# Amino acid replacements in a minibinder against a DUF6630 protein

The target was a DUF6630 domain-containing protein from an unclassified Anaerotruncus.

Target sequence: MTEEARLQILEQIAGIITGDDQRAMEEVRLCTREPQVYQQQYCGRYRERGIDLPDAAGNDLQWLGVADILIEHGYAAERDWKDEKEDFIYFLSQLRPFAALGLSIQEDELDEDDGIDAWCEILARQWSAEKVRVADFGIDSDSYVLFLAGEEQLSALQKLAKQIGQWIT

Starting binder sequence: SEEELFEKYYREVREILERHGIDEELVEEVMRNLEKGFIPKLRVKLEDYPEVFKEVRDVVNELVREIKRLRR

Folding the sequences together gives this model.
């Protein structure tokens, strides 16, 4: 795969998740097309992950950059695998697509002693009419990077991520 | 202690993987991800073994419940 093809796939993934949000995509293109500029401008985001640039420490800085952009622009929420039910619900409900898609959460169906995987299964059932799921933008960490996607969009996203050696579930 | 809980449940995960005949290379890869705390990645690592993934997920969920009990 050529470098140009990889960068196009990364931009396509971000475009699908953000609905081509102009402000988010400006940062994505900086991250993909001018990575040194992005990394200098947003080095604090990498520092929060324990990455002291210019040493990437084995990380895909552009993939992580997109994850951070999704979070900063309200399209994803990063949640520890041991998250609490109340916090999971709050941060998921604050995502920009949540209100735009008319979603709501029936909290009584979520067991506080469960975890994110179980809660997302229940939400997929609650949202079957909307055909929306909670998806995970895969990074190597103890945290999910959760976002909302239509089922068809999610299928496309999973295929795109796989082509560049990354994962979305 | 939380450390004791982690060791207990990681041992249970290894036993599940070995009982199902999972190749040693994949077993070690799954265990490395568990030890690093890369819980979200387990579904991808076990994508070819959905029934095994369900058993592992059940163990991880029980670990979550036990950790939450310790914090109360």
């Amino acid at each position: 795969m050529t470098e140009e093809a990889r960068l196009q796939i990364l931009e396509q993934i971000a475009g699908i998740i953000t609905g081509d949000d102009q402000r988010a995509m400006e940062e994505v293109r900086l991250c993909t097309r001018e990575p040194q500029v992005y990394q200098q401008q947003y080095c604090g985001r990498y520092r929060e992950r324990g990455i002291d640039l210019p040493d990437a420490a084995g990380n895909d800085l552009q993939w992580l950059g997109v994850a951070d952009i999704l979070i900063e622009h309200g399209y994803a929420a990063e949640r520890d695998w041991k998250d609490e039910k109340e916090d999971f619900i709050y941060f998921l409900s604050q995502l920009r697509p949540f209100a735009a898609l008319g979603l709501s959460i029936q909290e009584d169906e979520l067991d506080e002693d469960d975890g994110i995987d179980a809660w997302c299964e229940i939400l997929a059932r609650q949202w079957s009419a909307e055909k929306v799921r909670v998806a995970d933008f895969g990074i190597d960490s103890d945290s999910y990077v959760l976002f909302l996607a239509g089922e068809e969009q999610l299928s496309a996203l999973q295929k795109l991520a796989k082509q560049i050696g990354q994962w979305i579930t | 202690s939380e450390e004791e809980l982690f060791e207990k449940y990681y041992r249970e995960v290894r036993e599940i993987l070995e009982r199902h005949g999972i190749d040693e290379e994949l077993v070690e890869e799954v265990m490395r991800n568990l030890e690093k705390g890369f819980i979200p990645k387990l579904r991808v690592k076990l994508e070819d073994y959905p029934e095994v993934f369900k058993e592992v997920r059940d163990v991880v969920n029980e670990l979550v419940r036990e950790i939450k009990r310790l914090r109360r």

All structures and binding outcomes described here were predicted by computation, and none was measured in an experiment.

## I39L

Introducing I39L into the starting binder decreased its predicted affinity for the target. Both the old and the new side chain, in helix 3, packed against the target's W81. Elsewhere, however, the binder's L63 lost touch with W81, its I67 left the target's K82, and its R43 lost a salt bridge to the target's D117. Leucine branches farther from the backbone than isoleucine, and that difference in shape may have unsettled the neighboring packing.

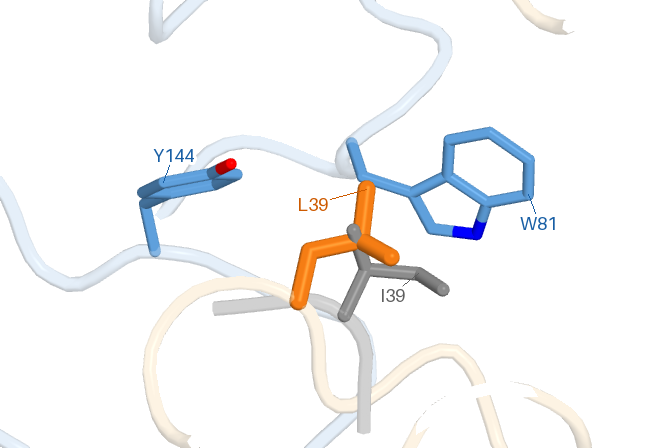
I39L near the target's W81 and Y144, with the old side chain in gray, the new one in orange and target residues in blue. Here and below, any dashes link polar atoms that lie close in one sampled model; the text counts only contacts that most of the models share.

## I39K/R43Q

With I39K/R43Q, predicted affinity stayed about level with that of the starting binder, which remained the best design so far. K39 left the target's W81 to lie against S141 and D142, hydrogen bonding to the S141 backbone. Q43, also in helix 3, traded the salt bridge with the target's D117 for packing on W167.

The binder shifted, and its K36 and E47 formed salt bridges with the target's D140 and K162, respectively. Meanwhile, its F38 came away from the target's D140 and S141, and its P40 from Y144. These gains and losses apparently balanced out.

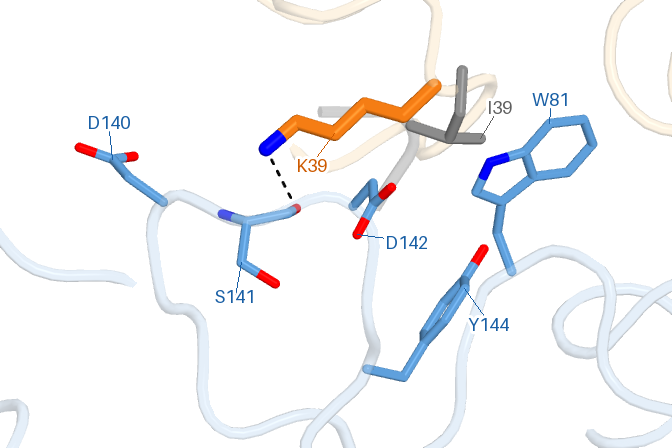
I39K with the target's W81, D140, S141, D142 and Y144.

## N61Q

The model indicated that N61Q left the interface about as strong as before, and the replacement was not kept. In the starting binder, N61 of helix 4 had no consistent contact with the target. The longer glutamine only grazed the target's D114, G115 and A118, so little seemed to be at stake here. The binder's R43 lost its salt bridge to the target's D117 at no evident cost.

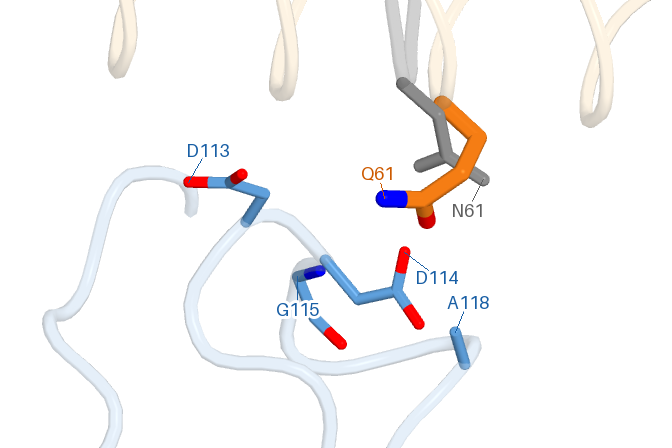
N61Q beside the target's D113, D114, G115 and A118.

## V60A/R65E

With V60A/R65E, the complex was predicted to form far less readily than with the starting binder. Both positions lay in helix 4, where V60 had packed against the target's W81, and R65 had rested on D113 and formed a salt bridge with D114.

The mutant could not be placed reliably on the target, so its contacts were unknown. Alanine offers less surface to a tryptophan ring, and glutamate would be repelled by an acidic loop. Either replacement, or both, could have been responsible.

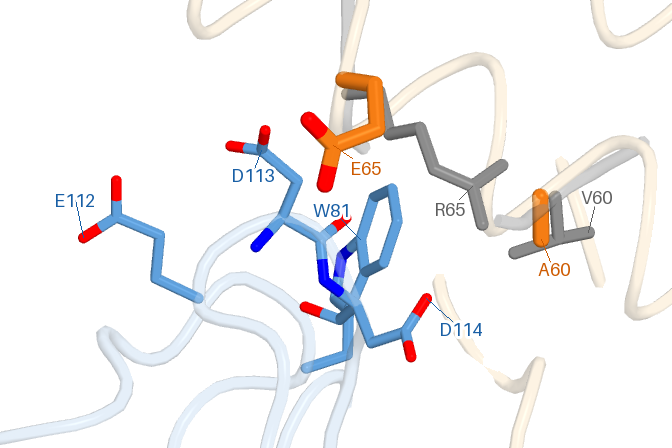
V60A/R65E laid onto the earlier design's pose, with the target's W81, E112, D113 and D114.

## P40L

The P40L change severely hurt predicted binding. P40, in the binder's helix 3, had nestled against the target's D142 and Y144, whereas the leucine mutant had no dependable binding position. Proline is compact and restricts the backbone, so a larger, more flexible residue may have spoiled either the fit or the local shape of the helix.

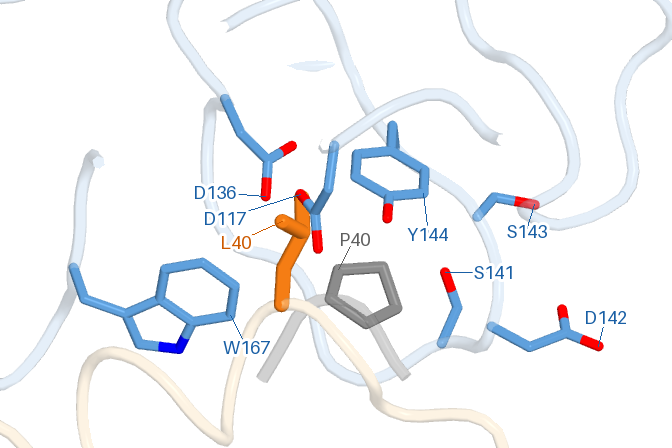
P40L among target residues including S141, D142, S143, Y144 and W167.

## K41F

One would expect the K41F mutant to bind more weakly than the best design so far, still the starting binder. K41 of helix 3 had packed against the target's D140 and W167 while forming a salt bridge with D140. Phenylalanine preserved the packing but could not pair with the acid, which suggested that the charge mattered. Elsewhere, the binder's N61 gained a hydrogen bond to the target's D114, and its R43 lost the bridge to D117.

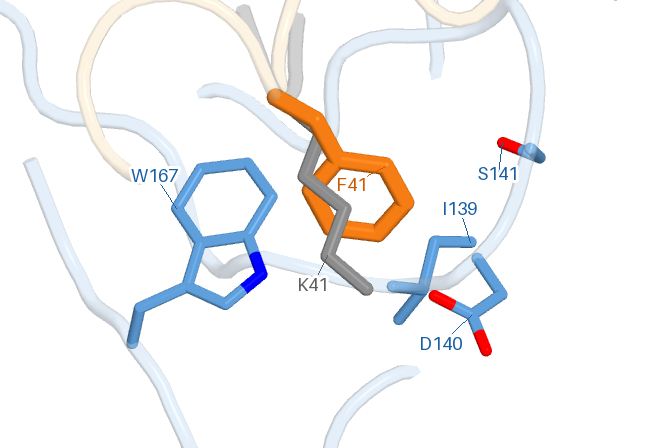
K41F with the target's I139, D140, S141 and W167.

## R65K

Introducing R65K increased the binder's predicted affinity, and this mutant became the best design so far. Like arginine, the lysine in helix 4 lay against the target's D113 and formed a salt bridge with D114, but it also packed against D114. The binder's N61 gained a hydrogen bond to that same aspartate, while its R43 lost the bridge to the target's D117. The slimmer lysine may have fitted the acidic loop more closely while preserving the positive charge.

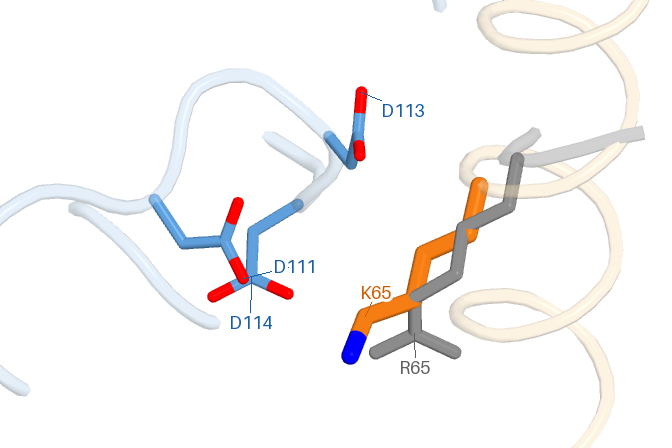
R65K next to the target's D111, D113 and D114.

## P40I/R57K

When P40I/R57K was added to the R65K design, predicted affinity worsened. P40, which in that design lay against the target's S143 and Y144, gave way to an isoleucine that contacted W81 instead. In helix 4, R57 had formed a salt bridge with the target's E121, whereas K57 paired with D117.

The binder's E2 and E47 gained salt bridges to the target's K82 and K162, respectively, but its K41 lost its hold on both D140 and W167. As with P40L, removing the proline may have disturbed helix 3, although R57K could have contributed.

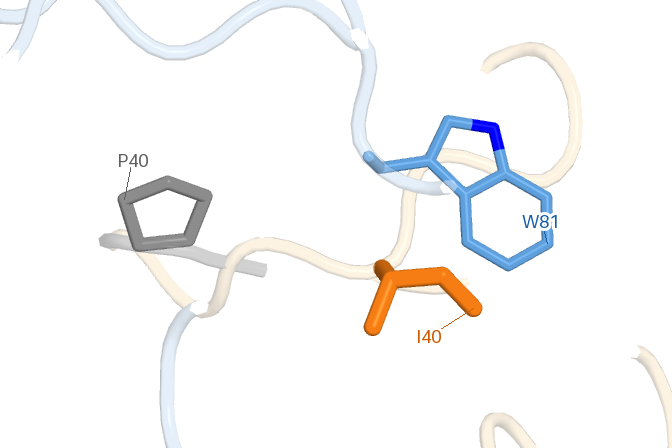
P40I near the target's W81, with the old binder laid onto the new pose.

## L63E/R72F

According to the model, L63E/R72F greatly weakened the interface relative to the R65K design. L63 of helix 4 had packed against the target's W81, which the glutamate hardly reached. R72, at the binder's C-terminus, had formed salt bridges with the target's E112 and D113, while phenylalanine found no lasting partner. The binder's N61 also lost its hydrogen bond to the target's D114, and its K68 no longer packed on D113.

The mutant thus put a charge beside an aromatic ring and an aromatic ring beside acids. Both looked like poor matches, but their effects could not be separated.

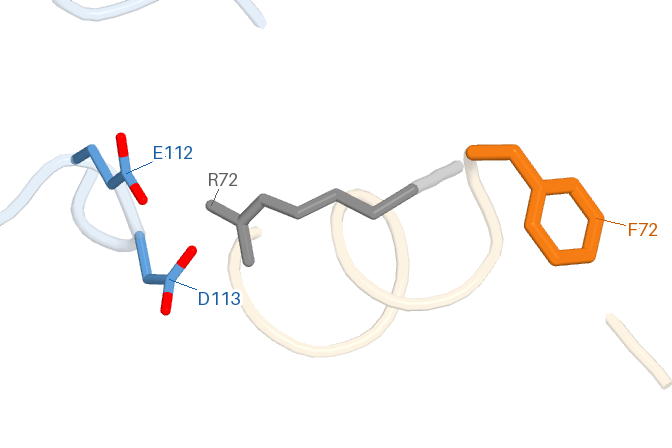
R72F with the target's E112 and D113.

## F38Q/V44A

Once F38Q/V44A was added to the R65K design, the complex was predicted to form more readily, making this the best design so far. Q38, in the loop before helix 3, retained the phenylalanine's packing on the target's D140 and S141 and added a hydrogen bond to the D140 backbone. A44, within helix 3, touched the target's W167 as valine had.

The binder's P40 gained packing on the target's D142 and its I67 on W81, while its E47 formed a salt bridge with K162. A polar amide plausibly suited the polar loop, and alanine may have allowed a closer approach, but neither replacement was tested alone.

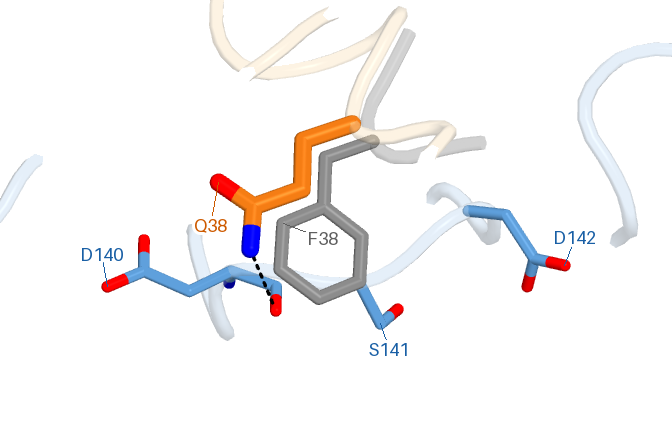
F38Q alongside the target's D140, S141 and D142.

## N61Q in the F38Q/V44A/R65K background

This time, the N61Q change badly hurt predicted binding. In the best design so far, N61 packed against the target's D114 and hydrogen bonded to both D114 and the G115 backbone. Glutamine gave up these contacts and lay against A118. The binder's V64 also lost contact with the target's G115, and its K65 lost a salt bridge to D111.

Glutamine carries the same amide as asparagine, one carbon farther out. That extra length had been tolerated when position 61 was idle, but probably overshot once the amide had specific partners.

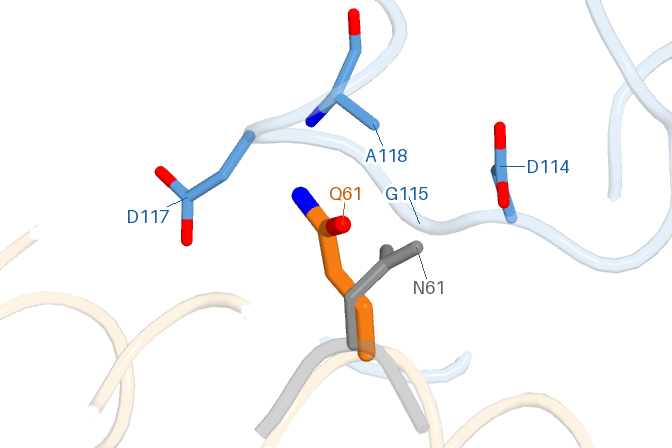
N61Q with the target's D114, G115, D117 and A118.

## N61W

The N61W mutant would be expected to bind far more weakly than the F38Q/V44A/R65K design. Tryptophan spread across the target's D117, A118 and E121, abandoning the asparagine's hydrogen bonds to D114 and G115. The binder's R57, V64 and K65 lost their respective contacts with the target's D117, G115 and D111. A larger surface apparently could not substitute for a short, well-placed polar group.

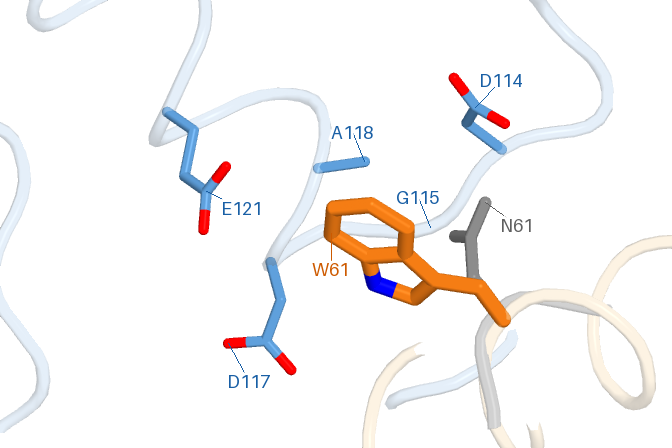
N61W with the target's D114, G115, D117, A118 and E121.

## F53Y/N61Q

Introducing F53Y/N61Q into the same design decreased its predicted affinity. F53 of helix 4 had made no regular target contact, and tyrosine only brushed the target's D117. Q61 again lacked the asparagine's hydrogen bonds, making just glancing contact with D117 and A118. The binder's V64 and K65 again lost the target's G115 and D111, respectively. The decline was milder than with N61Q alone, so F53Y may have compensated somewhat, though its faint contact did not explain how.

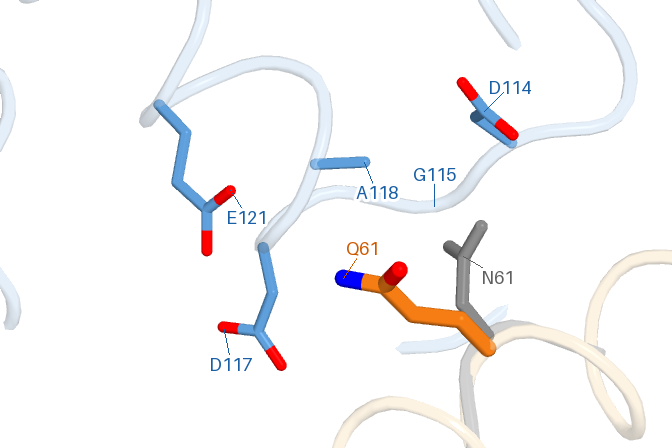
N61Q near the target's D114, G115, D117, A118 and E121.

## Y10W

With Y10W added to F38Q/V44A/R65K, predicted affinity improved, and the mutant became the best design so far. Neither tyrosine nor tryptophan at this helix 1 position touched the target consistently, and the binder's K65 even lost its salt bridge to the target's D111. The contacts therefore did not explain the gain. Better packing within the binder itself was one possibility.

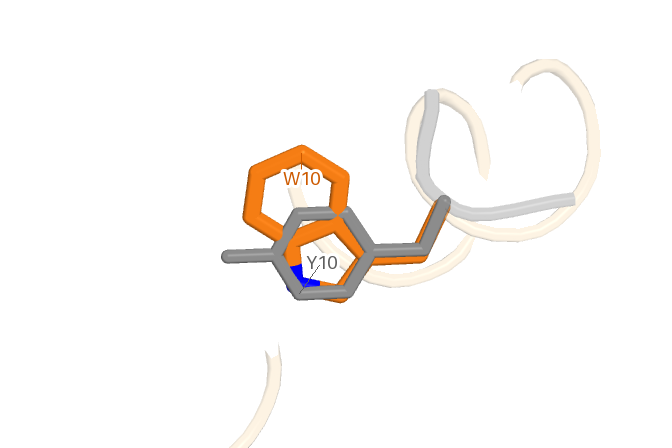
Y10W in the binder, with no target residue close enough to be drawn.

## R57Y/V60A

The model indicated that R57Y/V60A sharply weakened the interface compared with the best design so far. R57 had rested against the target's D117, while tyrosine packed on both D117 and A118 and hydrogen bonded to their backbones. A60, however, no longer held the valine's contact with the target's W81. The binder's N61 also stopped packing on the target's D114, and its V64 on G115.

Both mutants containing V60A fared very poorly, which cast suspicion on the lost W81 contact, but each carried another replacement that could share the blame.

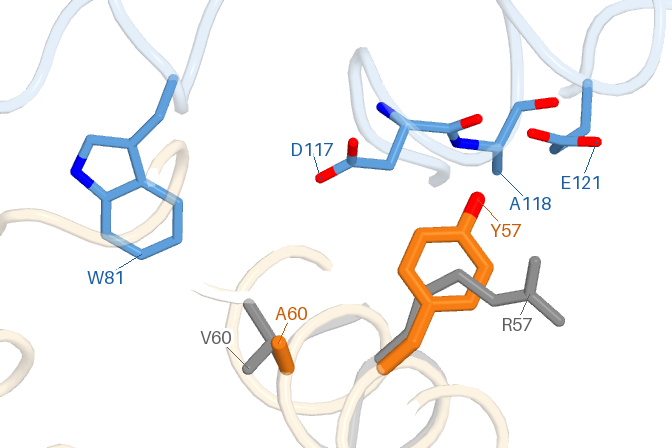
R57Y/V60A with the target's W81, D117, A118 and E121.

## The resulting design

The best design overall carried Y10W/F38Q/V44A/R65K. It was predicted to bind far better than the starting binder, and its interface was modelled with confidence.

Final binder sequence: SEEELFEKYWREVREILERHGIDEELVEEVMRNLEKGQIPKLRAKLEDYPEVFKEVRDVVNELVKEIKRLRR

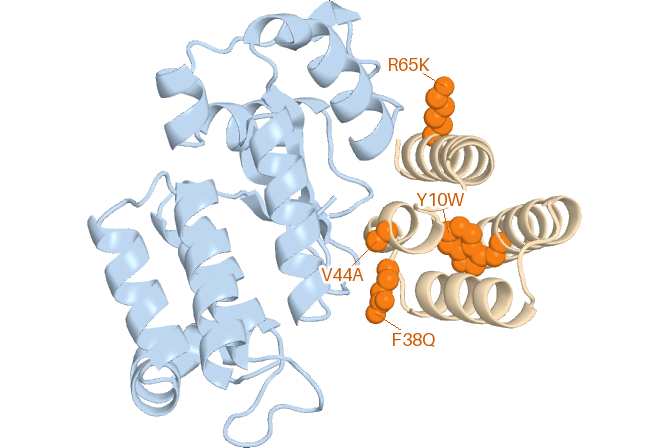
The whole final complex, with the target in pale blue, the binder in pale orange and side chains that differ from the start as orange spheres.

## What this target wants from a binder

The predictions favored a hydrophobic cluster around the target's W81, supplied by the binder's F6, I39, V60, L63, V64 and I67. Leucine at 39 was disfavored, as were paired replacements that shortened V60 or put a charge at 63.

At the target's acidic loop from E112 to G115, they favored short polar and positively charged partners. The binder's N61 supplied hydrogen bonds, K65 and R72 formed salt bridges, and K68 bonded to the backbone. Lysine outperformed arginine at 65.

Around the target's D140 to Y144 and W167, the preferred binder residues were proline at 40, positively charged lysine at 41, and the combination of polar Q38 with small A44. Tryptophan at binder position 10 was favored despite making no steady target contact.

The predictions argued against replacing P40 with a larger aliphatic residue, removing the charge at 41, enlarging N61 once its hydrogen bonds had formed, or giving up positive charges that faced the acidic loop.